Mutating a minibinder against an ImmA/IrrE family metallo-endopeptidase

The target is an ImmA/IrrE family metallo-endopeptidase from Micrococcales.

Target sequence: MFDPWLVLRGQPHIRLEWATLEGRVGETNGVDLIRLDTRLLQVERRCVLTHELVHVAAAHRGCQPVTVERGVRRRCSELLIHVQDLRRELRWARSMGELAAELWVTERVLEDRLTHLTQQERNYLATGETAALTA

Starting binder sequence: MTLKQMLIKIISVAAAVDHGVNVKDEIADLKRTLKENASDFSKSEQKLHRFLIRDVDTEAKRKAAQ

Every structure and every effect on binding described here is a computational prediction, and none has been measured.

1. The first mutant changes alanine 28 to lysine in the starting binder, which is the reference until a mutant improves on it. Ala28 lies in helix 2 and has no lasting contact with the target. The predicted outcome for binding is a wash. Lys28 finds no steady partner either, probably because it lies outside the interface. The binder's Ile8 loses contact with target Leu90 at no evident cost, and the mutation is not kept.

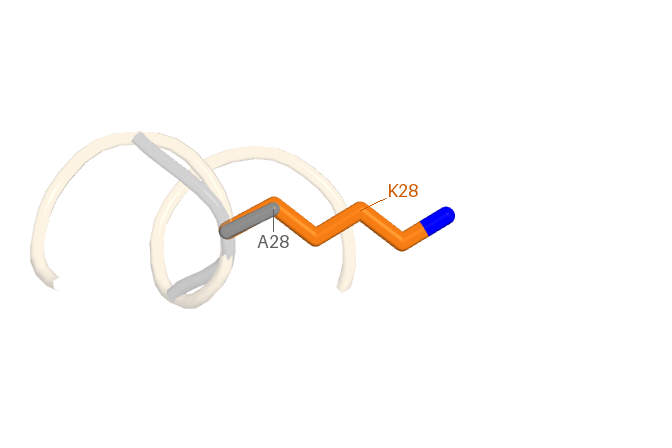
Alanine 28 to lysine, with the old side chain gray and the new one orange; target residues, blue in close-ups, are too distant to appear here. These views use one predicted model apiece and draw its polar contacts as dashes; the description keeps to bonds found in a majority of the models.

2. Serine 12 to tyrosine alters a helix 1 residue that only grazes target Ala126. Carrying this mutation, the binder is predicted to be greatly impaired in binding relative to the reference. It cannot be placed on the target with confidence, so there are no new contacts to read. One possibility is that this spot has little room for anything larger than serine.

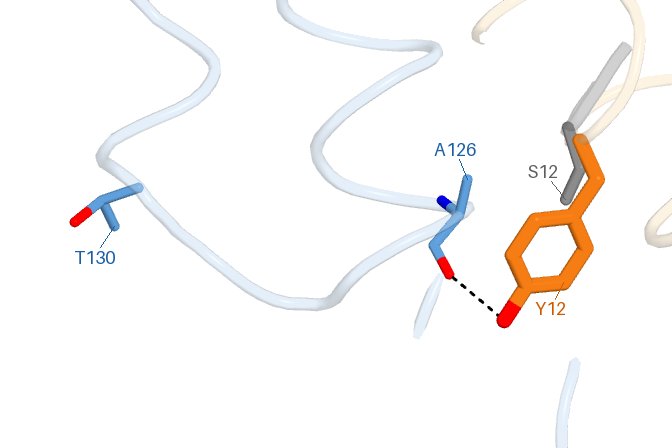
Serine 12 to tyrosine, with target Ala126 and Thr130.

3. Leucine 3 to methionine changes a residue early in helix 1 that rests on the target loop of Arg94, Ser95 and Met96. The mutation is predicted to make the binder bind worse. Met3 keeps those contacts and also reaches target Ala93 and Leu99, while the binder's Ile8 comes away from target Leu90. Touching more residues need not mean fitting better: flexible methionine may fill this site less snugly than branched leucine.

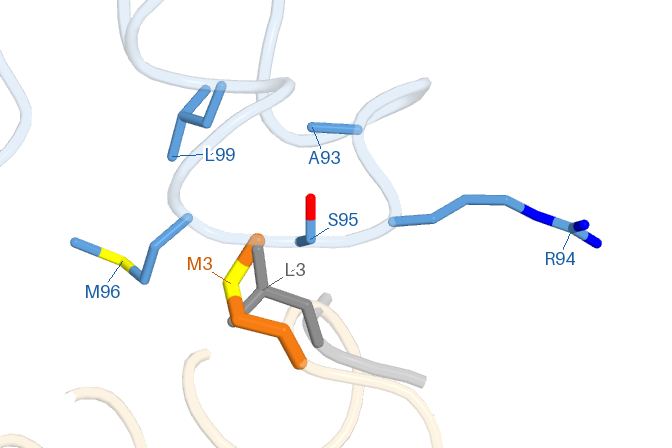
Leucine 3 to methionine, beside target Ala93 through Met96 and Leu99.

4. Glutamate 45 to leucine replaces a helix 3 residue that lies against target Met96 and hydrogen bonds to its backbone. Against the reference, the computed outcome is a large loss, and no reliable bound arrangement emerges. A leucine side chain cannot form hydrogen bonds, so the mutation probably removes a polar anchor that positions helix 3.

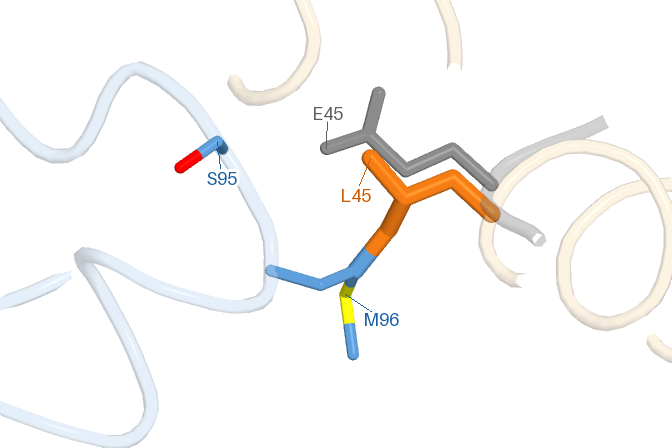
Glutamate 45 to leucine, with target Ser95 and Met96.

5. Leucine 3 to proline returns to the side chain that covers target Arg94, Ser95 and Met96. With proline there, the binder is expected to bind far more weakly than the reference, and its position on the target is uncertain. Proline lacks the reach of leucine and restricts the backbone, either of which could spoil the fit against the loop.

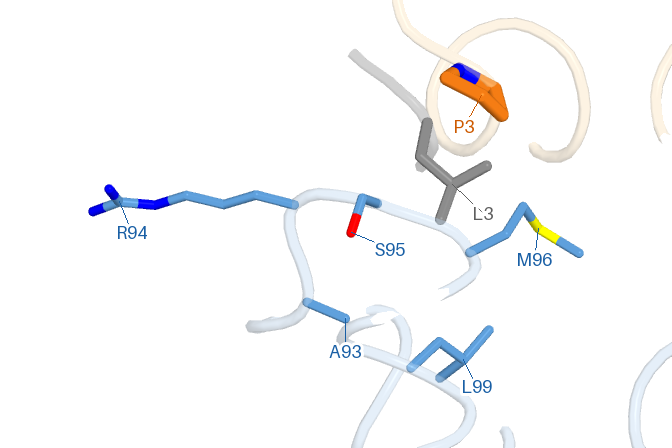
Leucine 3 to proline, near target Arg94, Ser95, Met96 and Leu99.

6. Leucine 7 to arginine changes a helix 1 residue in faint contact with target Leu90 and Leu114. This mutation makes the modelled binding far worse. The binder docks differently, with Arg7 hydrogen bonding to the backbone of target Leu90 and Ala93. A likely reading is that a long, charged side chain does not suit the space between the target leucines, and the new bonds do not make up for the original fit.

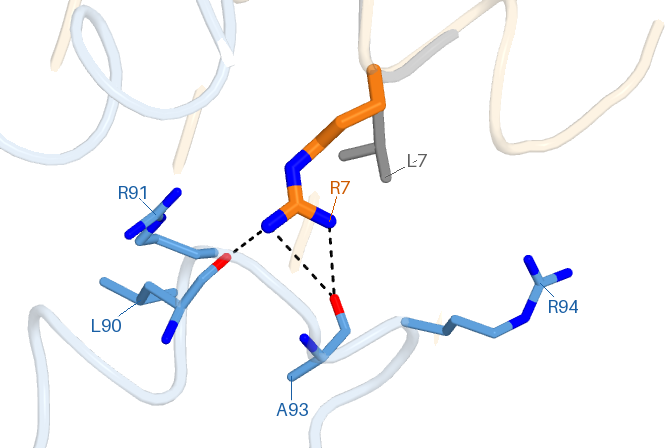
Leucine 7 to arginine, with the old binder overlaid on the new pose, near target Leu90, Arg91, Ala93 and Arg94.

7. Leucine 3 to lysine again replaces the residue lying on target Arg94, Ser95 and Met96. The predicted result is a large loss compared with the reference, with no trustworthy model of the complex. Lysine brings a positive charge near target Arg94 and gives up the branched hydrophobic tip of leucine, and both may count against it.

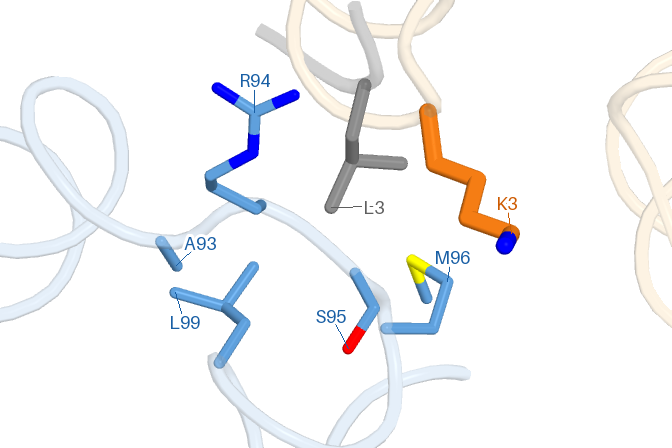
Leucine 3 to lysine, with target Ala93 through Met96 and Leu99.

8. Serine 12 to aspartate revisits the residue that brushes target Ala126. Carrying aspartate, the binder is severely impaired in predicted binding and settles into no convincing placement. Since tyrosine and aspartate both fare badly despite their different chemistry, the position may need a small, uncharged residue, though the slight contact made by serine does not establish why.

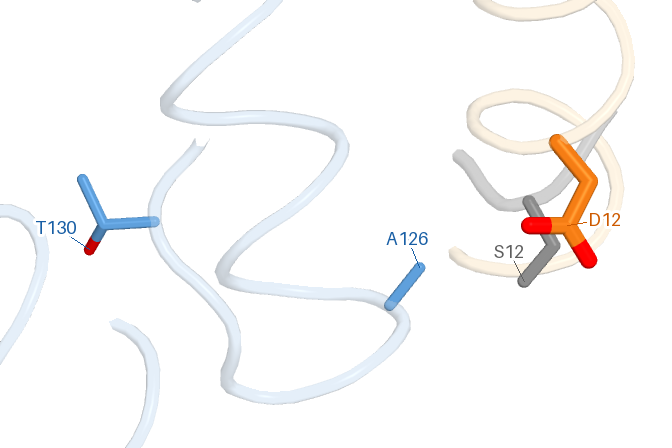
Serine 12 to aspartate, beside target Ala126 and Thr130.

9. Aspartate 18 to serine alters a helix 1 residue that leans on target Gln119 and forms a salt bridge with target Arg122. The mutation is computed to make the binder bind far worse, leaving its docking in doubt. Serine is shorter and neutral, so the missing charge pair is the likely cause.

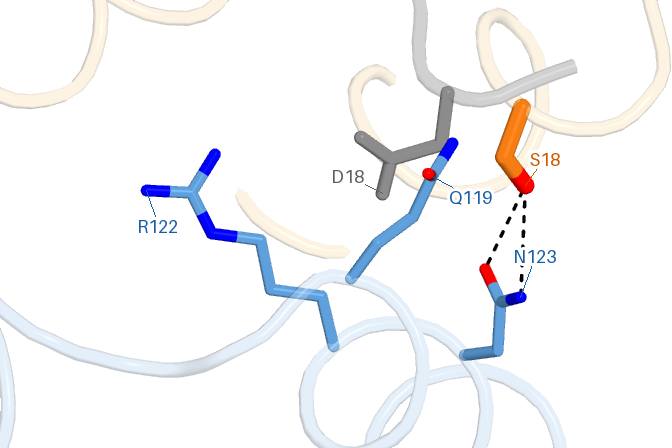
Aspartate 18 to serine, with target Gln119, Arg122 and Asn123.

10. Leucine 48 to tryptophan enlarges a helix 3 residue that sits against target Met96. With the reference as the point of comparison, the predicted outcome is a loss. Trp48 keeps target Met96 and adds Glu111, while the binder's Leu52 parts from target Thr115. The double ring may be too bulky to settle well into this part of the surface.

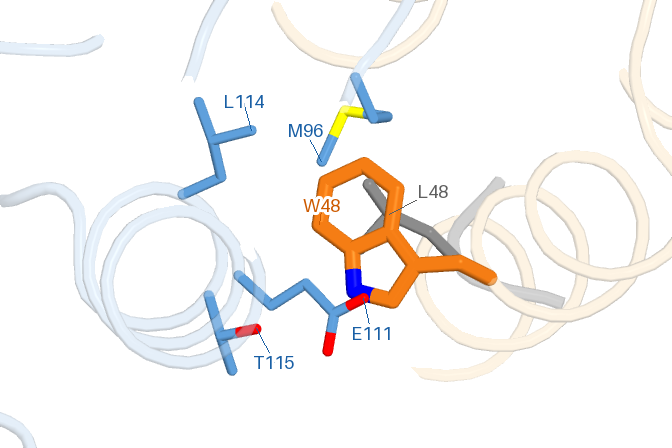
Leucine 48 to tryptophan, among target Met96, Glu111, Leu114 and Thr115.

11. Leucine 52 to isoleucine reshapes a helix 3 residue that presses on target Thr115. The mutant is predicted to be much weaker in binding than the reference. Ile52 only skims target Leu114 and Thr115, and the binder's Ile8 loses target Leu90. Isoleucine has the same atoms as leucine but branches closer to the backbone, which probably keeps its bulk from reaching the target.

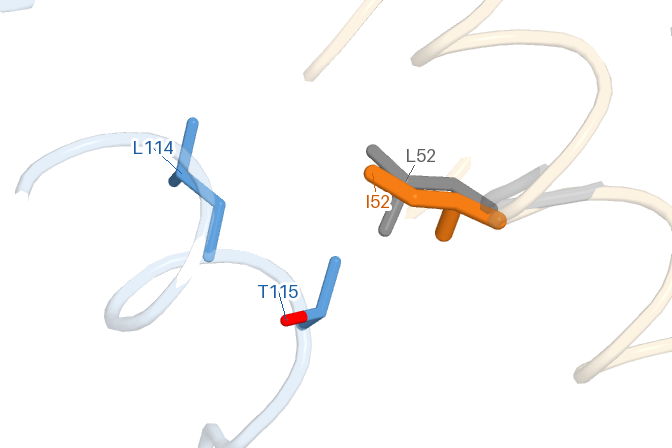
Leucine 52 to isoleucine, with target Leu114 and Thr115.

12. Leucine 3 to valine shortens the side chain that meets target Arg94, Ser95 and Met96. The mutation makes the expected binding worse. Val3 touches the same residues, perhaps less closely. Methionine and valine cost less here than proline and lysine, which suggests a site that wants a hydrophobic side chain with the length and shape of leucine.

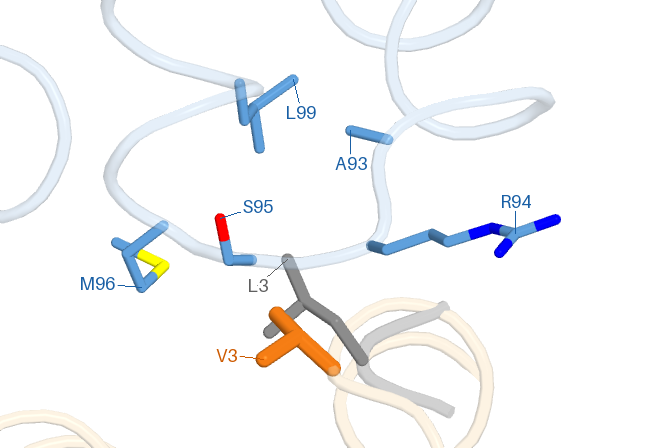
Leucine 3 to valine, beside target Arg94, Ser95, Met96 and Leu99.

13. Alanine 14 to glutamine lengthens a helix 1 residue that just reaches target Arg122. The computed outcome, set against the reference, is a large gain. Gln14 now lies against Arg122, the same target residue that pairs with the binder's Asp18. Elsewhere, the binder's Ile8 gains target Leu125 and its Leu3 lets go of target Arg94. Glutamine plausibly fills a gap left by alanine, with a polar end that is comfortable beside a charged group. This mutant becomes the reference.

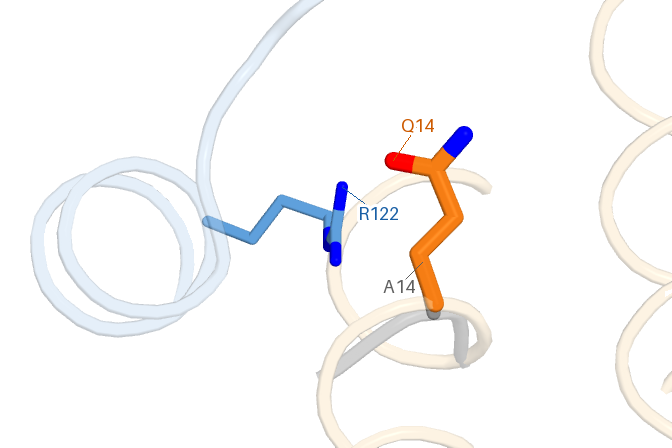
Alanine 14 to glutamine, with target Arg122.

14. Leucine 52 to isoleucine is now made in the binder carrying Gln14, where Leu52 still rests on target Thr115. With this mutation, the binder is heavily impaired in modelled binding relative to the new reference. Ile52 makes only glancing contact with Thr115. The same result in both backgrounds supports the idea that side chain shape matters here, beyond hydrophobicity alone.

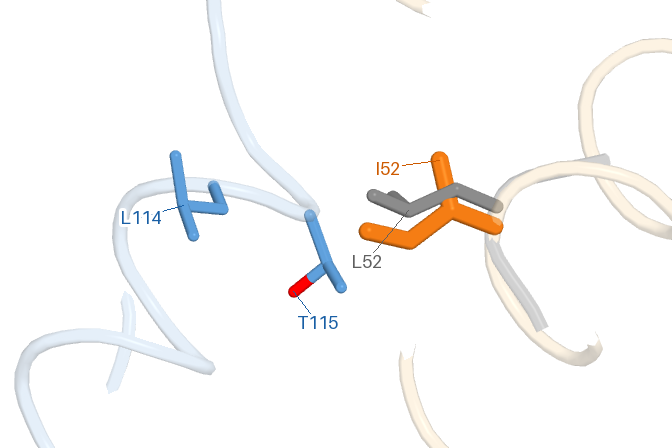
Leucine 52 to isoleucine, beside target Leu114 and Thr115.

15. Leucine 48 to phenylalanine enlarges a residue that touches target Met96 and Glu111 in the current reference. The mutation is predicted to make the binder bind better. Phe48 keeps both contacts and adds target Leu114, against which the binder's Leu7 now also settles. A single flat ring seems to fill this largely hydrophobic patch where tryptophan may be too big, although tryptophan was tried without Gln14. The binder's Leu52 loses target Thr115 with either ring, so that contact cannot explain their different outcomes. This mutant, carrying Gln14 and Phe48, becomes the reference.

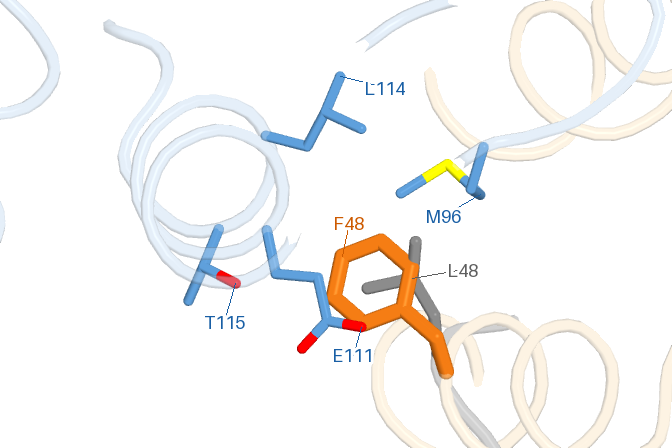
Leucine 48 to phenylalanine, among target Met96, Glu111, Leu114 and Thr115.

16. Leucine 7 to proline replaces a residue that now sits against target Leu114. Compared with the reference, the predicted outcome is a large loss. Pro7 scarcely meets target Leu90 and Ala93, and the binder shifts. Its Leu3 leaves target Leu90, Ser95 and Met96, while its Ala15 meets target Arg122 and its Glu45 forms a salt bridge with target Arg94. Proline cannot donate the backbone hydrogen bond that a helix needs, so it probably distorts helix 1 as well as removing a hydrophobic contact.

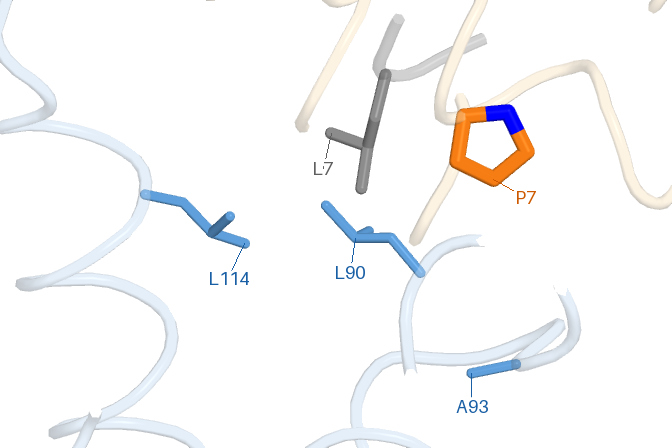
Leucine 7 to proline, with target Leu90, Ala93 and Leu114.

17. Lysine 4 to threonine changes a helix 1 residue that touches target Leu90. Carrying threonine, the binder is essentially unchanged in predicted binding. Thr4 stays against Leu90 and adds a hydrogen bond to its backbone. Meanwhile the binder's Leu3 trades target Leu90 for Arg94, its Ile8 loses target Leu90, and its Glu45 loses target Ser95. The gains and losses may cancel, and the reference keeps Lys4.

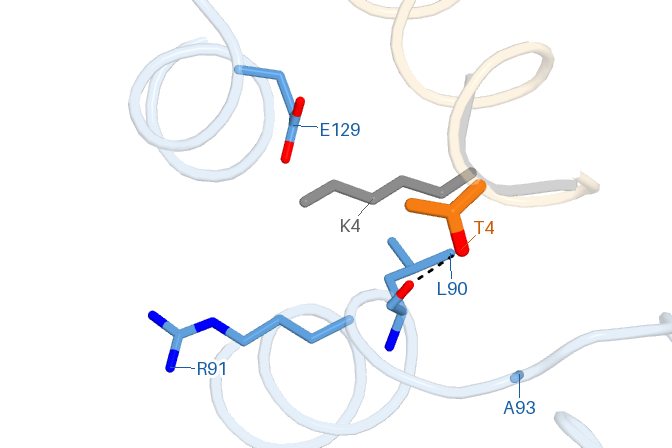
Lysine 4 to threonine, with target Leu90, Arg91, Ala93 and Glu129.

The best design overall carries alanine 14 to glutamine and leucine 48 to phenylalanine. It is predicted to bind far better than the starting binder, and its interface is modelled with confidence.

Final binder sequence: MTLKQMLIKIISVQAAVDHGVNVKDEIADLKRTLKENASDFSKSEQKFHRFLIRDVDTEAKRKAAQ

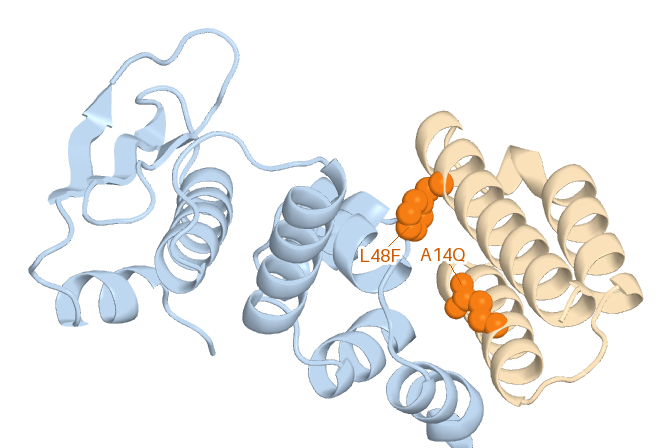
The whole final complex, with the target pale blue, the binder pale orange and the changed side chains, Gln14 and Phe48, as orange spheres.

The predictions favor a binder that meets this target with helices 1 and 3, using closely fitted hydrophobic side chains flanked by polar anchors. Along helix 1, Leu3 covers target Leu90, Ser95, Met96 and Leu99, and does better than every replacement tried. Leu7 meets target Leu114, and Ile8 meets target Leu90 and Leu125. Ile11 lies on target Leu117, Arg122 and Leu125, though neither isoleucine was tested by mutation. Around target Arg122, the predictions favor glutamine at binder position 14 for packing and aspartate at 18 for the salt bridge. Position 4 accepts either lysine or threonine.

On helix 3, they favor glutamate at 45 to hydrogen bond with the backbone of target Met96, and phenylalanine at 48 to fit among target Met96, Glu111 and Leu114. The binder's Phe51, also untested, rests on target Thr115. Leucine is strongly preferred to isoleucine at 52, at least before Phe48 is added. The changes to avoid, by these predictions, are proline or a positive charge at binder positions 3 and 7, tyrosine or aspartate in place of the small Ser12, tryptophan at 48, and loss of the acidic side chains at 18 and 45.